The target was a DUF3077 domain-containing protein from Parashewanella.

Target sequence: MPSYAFDLSKNQHVAVRRLMAEVYTKFTLAIRQQHFTCAHKYSGMASALVRVCLVVLNDYELYLMCELLADVLQAQMEYHQYLKAA

Starting minibinder sequence: DLRYLRRLYRRLRRIFRRSGSSPEETEAVVRAVIRKSDSDDPDILWRILIIVAEAAKTGMSAREALRRILAL

Backbone model:
């Protein structure tokens, strides 16, 4: 069974993938600049994508991918803030 | 506060428990995900997400997932 996170034959998956990449890139830049308020905002945008995938698109596979992204961004933010406090 | 690290751990634990992977092996994957996702290259994030999703669907072990993530 093929194990694709994104089905690139679906326009909605392609569009969400591009939005996830944009959010991730902006989040990463904010973390490197230690702009944690901005990083929180981009992490919040990832959470909004989760709701869009579930409520608007009704696409469970896309929902799970966005949920994982949101978890990774939150963990990254927590990790970097933890290191700075130490 | 380790709230979100614990949340990521619990998600990965649920995935890797099905393959019989230990908590320690799962924790190693969490650390690798955090380290590798700290990158400017969005391809790294995609590859990590694909590996984890594949593990969730196929029952891939934490050891195999770790190997793939570290190779990124």

All structures and changes in binding described here were predicted, not measured.

The first candidate changed binder Arg47, a helix 3 residue with no steady target contact, to Ala. The predicted effect was a tighter hold on the target. Ala47 made no steady contact either, so any benefit was probably indirect; elsewhere, binder Arg7 gained a hydrogen bond to target Gln74, and binder Asp38 a salt bridge to target Arg32. This candidate became the template, the best design so far and the basis for comparison.

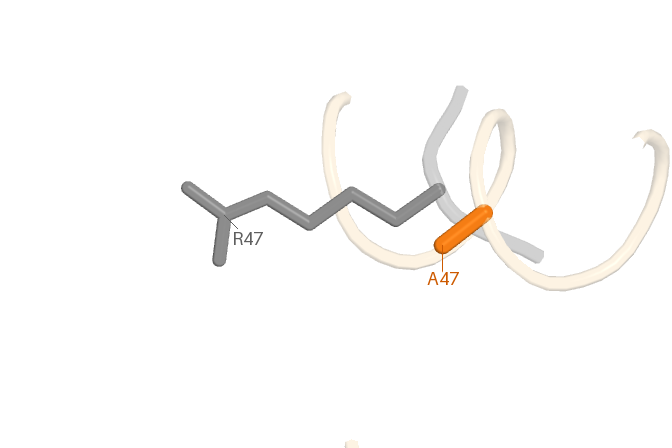
Arg47 to Ala, with the old side chain gray and the new one orange; target residues, blue in other close-ups, are too distant to appear. Only one of the repeated predictions is pictured each time, with dashes for its possible hydrogen bonds; the description keeps to bonds found in a majority of the models.

The next candidate combined Tyr4 to His with Glu54 to His. Binder Tyr4, in the N-terminal loop, had rested against target Gln74 and Glu78, whereas Glu54 in helix 3 had no regular partner. The bottom line was far poorer predicted binding. The binder could not be placed reliably, so contacts offered no explanation.

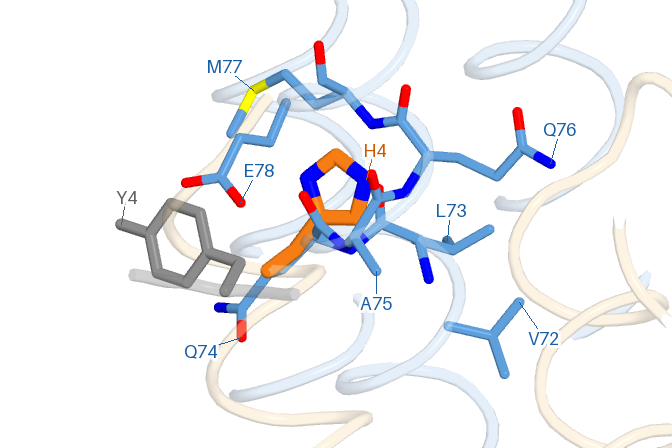
Tyr4 to His, overlaid on the template pose, near target Gln74, Ala75 and Glu78.

Leu5 to Lys was paired with Asp38 to Arg. In the binder's loop, Leu5 had contacted target Ala75 and Glu78; in helix 2, Asp38 had formed salt bridges with target Arg32 and Lys84 and a hydrogen bond with His80. In this variant, modelled recognition of the target was far poorer. Lys5 only grazed target Glu78, and Arg38 turned to target Tyr79. Lost nonpolar packing and a positive charge beside basic residues may both have contributed.

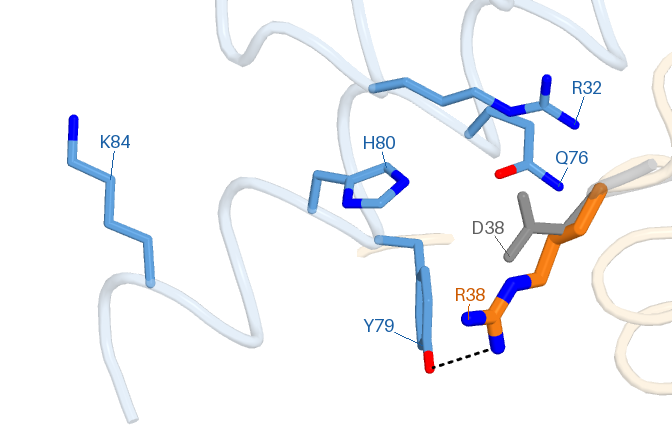
Asp38 to Arg, with target Arg32, Tyr79, His80 and Lys84.

Arg7 to Glu came with Asp41 to Glu. Binder Arg7, in helix 1, had bonded to target Asp71 and Gln74, while loop residue Asp41 brushed target Tyr24. The predicted outcome was a loss of binding. Glu41 stayed marginal, but Glu7 lay close to target Asp71, suggesting that repulsion in place of a salt bridge was the main cost.

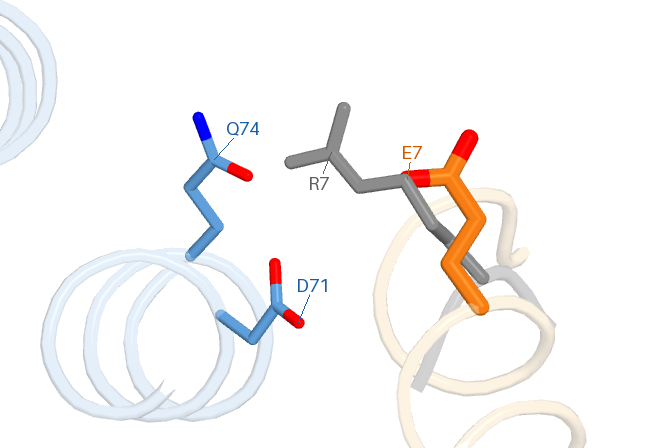
Arg7 to Glu, with target Asp71 and Gln74.

Ser37 to Leu was tested alone. This serine in binder helix 2 had hydrogen-bonded to target Gln76 and made a backbone hydrogen bond with target Tyr24. According to the structural model, the mutation greatly decreased binding. Leu37 met target Val72 and had a backbone hydrogen bond with Gln76, but the original bonds were gone. The site appeared to suit a small polar residue.

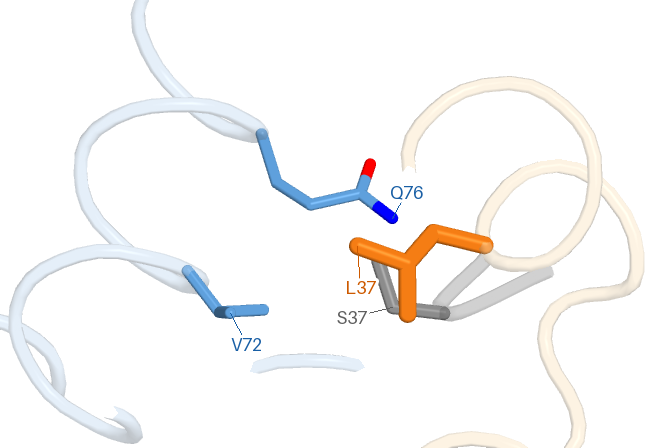
Ser37 to Leu, with target Val72 and Gln76.

Another candidate carried Leu2 to Trp and Val33 to Phe. Binder Leu2 had lain against target Glu78 and Leu83, and Val33, in helix 2, against target Val72. The pair was likely a major setback. Trp2 found no lasting contact, while Phe33 remained on target Val72. A loosened N-terminal loop or crowding at position 33 could have been responsible.

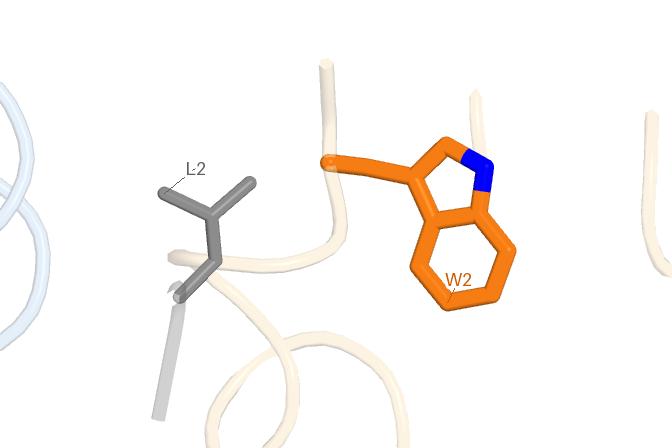
Leu2 to Trp, with the template binder overlaid on the new pose and no target residue near enough to draw.

Leu2 to His was then combined with Glu54 to Tyr, replacing the same leucine beside target Glu78 and Leu83 and the unengaged glutamate. The computed hold on the target was much looser. No dependable binding geometry emerged, leaving the cause unresolved.

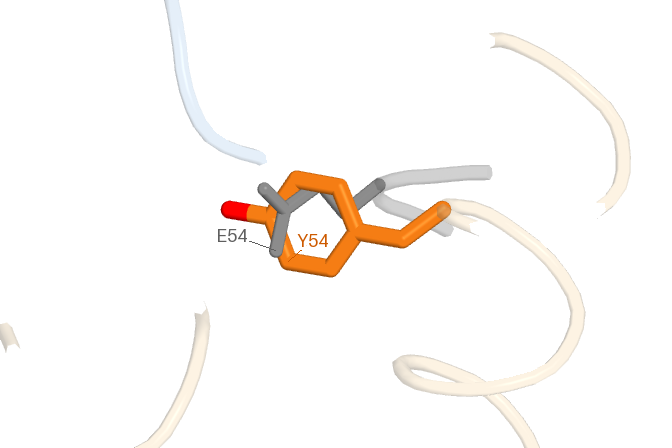
Glu54 to Tyr, overlaid on the template pose, with no target residue near enough to draw.

Tyr4 to Trp accompanied Leu49 to Arg. Binder Tyr4 had contacted target Gln74 and Glu78, and Leu49, in helix 3, had nestled among target Met65, Leu68 and Leu69. The net prediction was much poorer binding. The pose was too uncertain to assign contacts. A charge on that hydrophobic patch was a plausible cause, although the tryptophan could not be excluded.

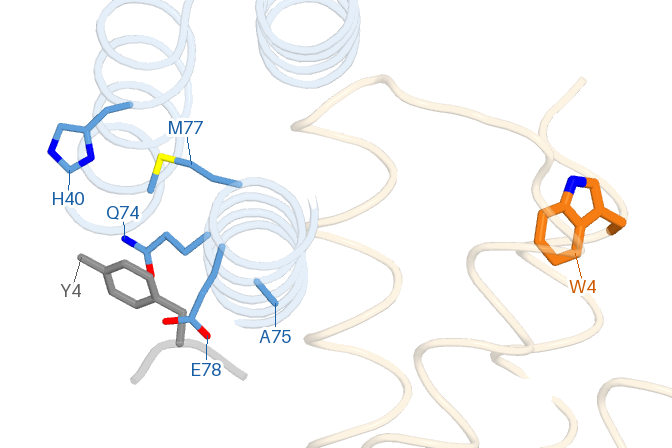
Tyr4 to Trp, overlaid on the template pose, near target Gln74, Ala75, Met77 and Glu78.

Asp40 to Gly was joined with Val52 to Leu. Binder loop residue Asp40 had formed a salt bridge with target Arg32, and Val52, in helix 3, had touched target Leu68. In this variant, predicted recognition was better. Gly40 made a backbone hydrogen bond to target Tyr24, and Leu52 stayed on Leu68. A more flexible loop or fuller hydrophobic packing may have outweighed the lost salt bridge. Both mutations entered the template.

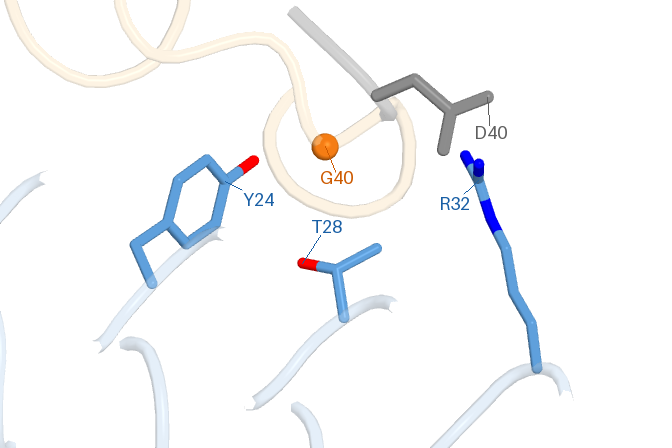
Asp40 to Gly, with target Tyr24, Thr28 and Arg32.

Leu5 to Gly and Trp46 to Phe followed. Binder Leu5 had leaned on target Ala75 and Glu78, and Trp46, in helix 3, on target Phe6, Arg17, Met20 and Ala21. The computed outcome was a gain in binding. Phe46 kept the same partners, Gly5 made a backbone hydrogen bond to target Glu78, and binder Arg3 and Tyr4 reached target Tyr82 and Tyr79, respectively. Glycine may have let the loop resettle, but neither mutation was tested alone. Both were carried into the template.

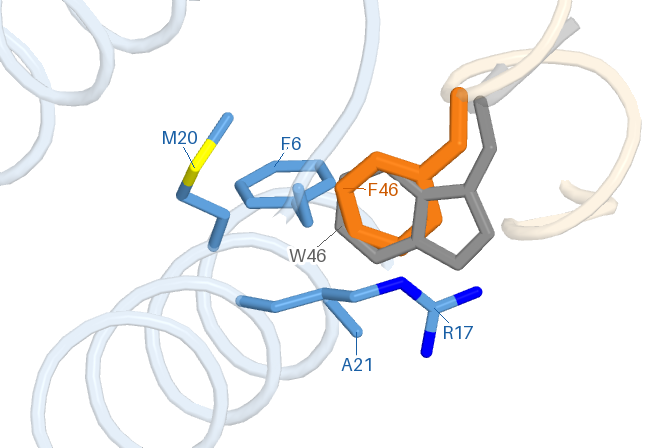
Trp46 to Phe, with target Phe6, Arg17, Met20 and Ala21.

The next candidate had Ser37 to Glu and Phe46 to Met. Binder Ser37 had bonded to target Tyr24 and Gln76, and Phe46 had covered the patch around target Met20. According to the model, binding decreased. Met46 preserved that patch's contacts. Glu37 still bonded to target Tyr24 but pressed against Val72 and Gln76 without the hydrogen bond to Gln76. As with leucine, bulk at position 37 was a likely cost.

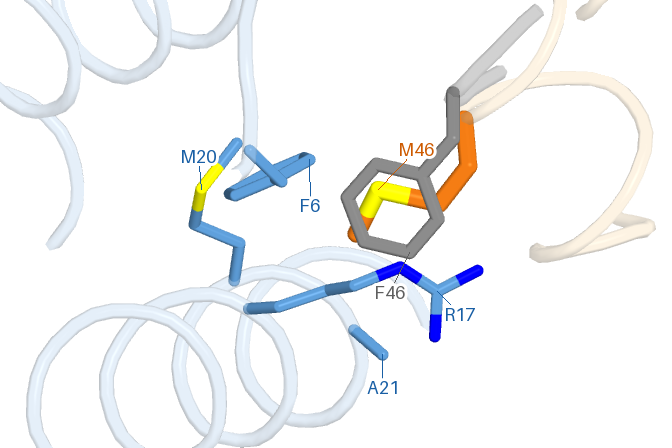
Phe46 to Met, with target Phe6, Arg17, Met20 and Ala21.

Pro23 to Glu was paired with Phe46 to Glu. Binder Pro23, in helix 2, had no steady partner, whereas Phe46 had touched target Phe6, Arg17, Met20 and Ala21. The pair was likely a wash, and the template was kept. Glu46 retained target Phe6 and Arg17 and formed a salt bridge with the latter, perhaps offsetting the lost packing.

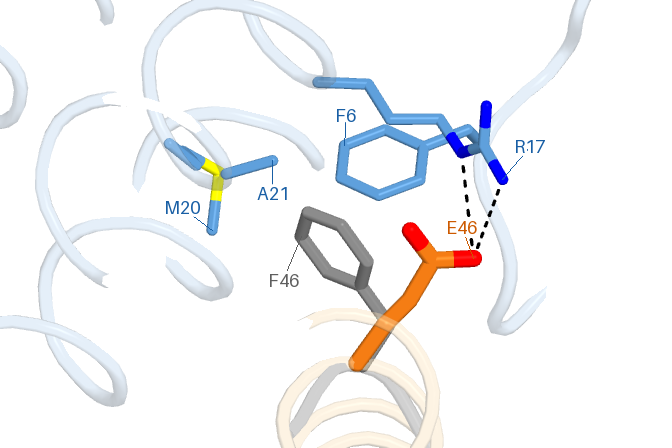
Phe46 to Glu, with target Phe6, Arg17, Met20 and Ala21.

Arg7 to His and Arg11 to Lys both altered binder helix 1. Arg7 had engaged target Asp71 and Gln74; Arg11 had formed salt bridges with target Glu67 and Asp71 and touched Leu68. The predicted hold was neither appreciably tighter nor looser, and neither mutation was retained. His7 hydrogen-bonded to target Asp71 and Lys11 kept the salt bridges, apparently enough to complement this acidic surface.

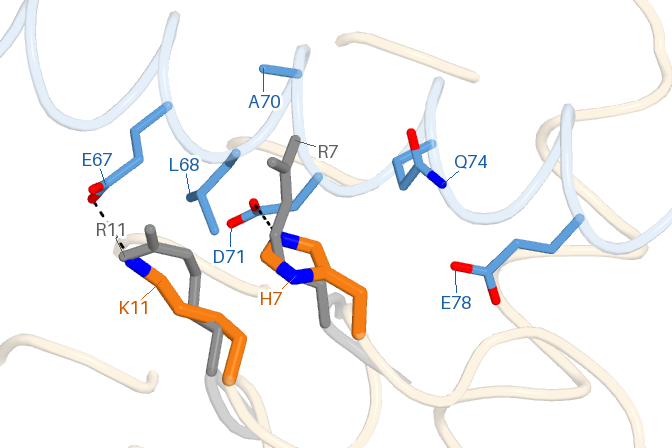
Arg7 to His and Arg11 to Lys, with target Glu67, Leu68, Asp71 and Gln74.

Asp43 to Gln and Ala53 to Trp lay in binder helix 3. Asp43 had only skimmed target Arg17, and Ala53 had scarcely reached target Leu64, Met65 and Leu68. On balance, predicted binding was essentially unaffected, and the template stood. Trp53 spread over target Ser3, Tyr4, Ala5, Leu64 and Met65 and hydrogen-bonded to Glu61, while binder Glu54 lost contact with target Tyr4. The contacts did not explain why broader coverage brought no gain.

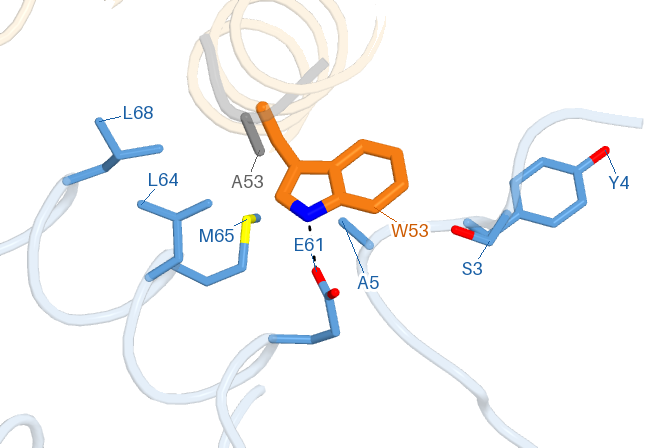
Ala53 to Trp, with target Ser3, Tyr4, Ala5, Glu61, Leu64 and Met65.

Ile15 to Asn came with Leu45 to Arg. Binder Ile15, in helix 1, had lightly touched target Leu68, and Leu45, in helix 3, had sat against target Tyr24 and Leu69. Modelled recognition was poorer in this variant. Asn15 had no steady contact, Arg45 exchanged target Leu69 for a hydrogen bond to Gln76, and binder Ser37 lost its own bond to that glutamine. The arginine may have disturbed both the packing and the neighbouring polar network.

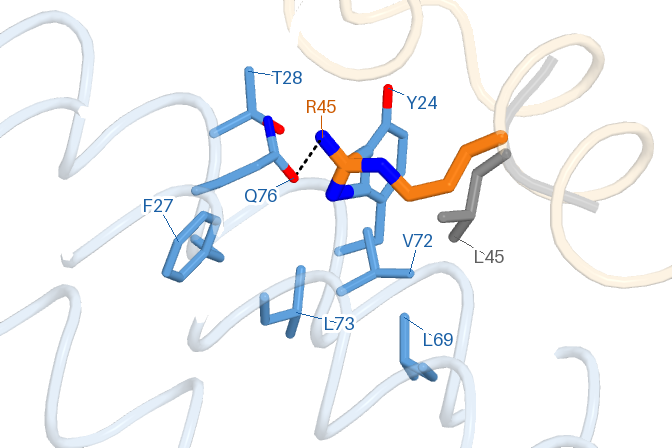
Leu45 to Arg, with target Tyr24, Leu69 and Gln76.

Leu45 to Ile was combined with Glu54 to Ala. Binder Leu45 had contacted target Tyr24 and Leu69, and Glu54 by now rested on target Tyr4. The predicted outcome was no real change in binding, so the template remained. Ile45 kept leucine's partners, while Ala54 had none. A similar hydrophobic side chain seemed sufficient at position 45, and the glutamate's contact seemed dispensable.

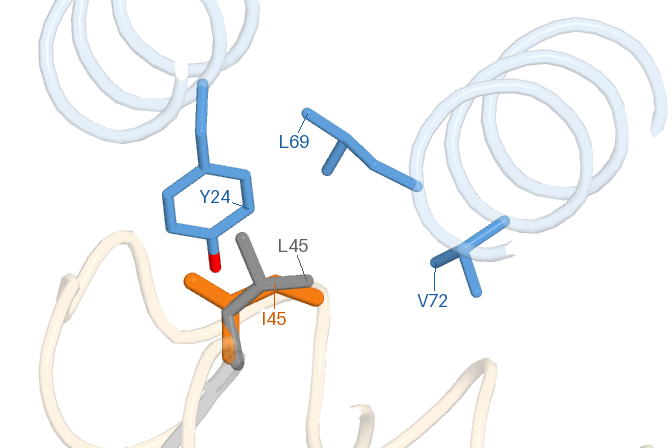
Leu45 to Ile, with target Tyr24, Leu69 and Val72.

The best design overall carried Leu5 to Gly, Asp40 to Gly, Trp46 to Phe, Arg47 to Ala and Val52 to Leu, and was predicted to bind far better than the start, with a confidently modelled interface.

Final sequence: DLRYGRRLYRRLRRIFRRSGSSPEETEAVVRAVIRKSDSGDPDILFAILIILAEAAKTGMSAREALRRILAL

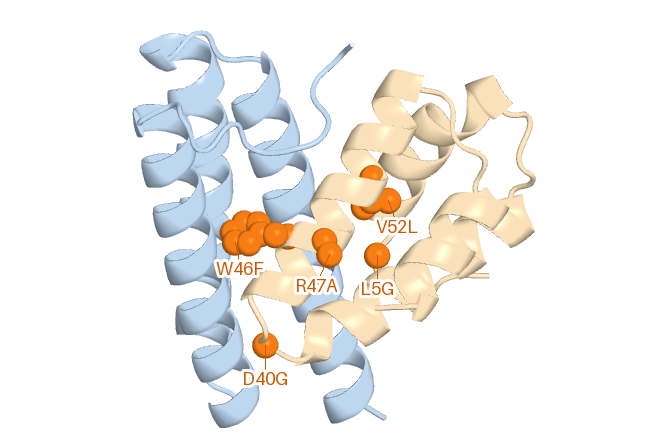
The final complex, with the target pale blue, the binder pale orange and side chains that differ from the start as orange spheres.

The predictions favored aliphatic side chains at binder positions 45, 49 and 52, covering target Tyr24, Met65, Leu68 and Leu69. Position 46 accepted either Phe on the patch around target Met20 or Glu paired with target Arg17. Facing target Glu67 and Asp71, binder positions 7 and 11 suited basic or hydrogen-donating residues. The models also favored a small serine at 37 beside target Gln76, Asp at 38 near target His80, and Ala over Arg at 47. Binder Tyr4, Val33 and Ile34 lined the target helix from Val72 to Tyr82, and the glycines at 5 and 40, each introduced with a second mutation, supplied backbone hydrogen bonds.

The predictions argued most directly against bulk at position 37. Paired mutations, where blame was less certain, also counselled against an acid at 7, arginine at 38, 45 or 49, and replacing binder Leu2 or Tyr4. Extra contact alone, as with Trp53, did not ensure stronger predicted binding.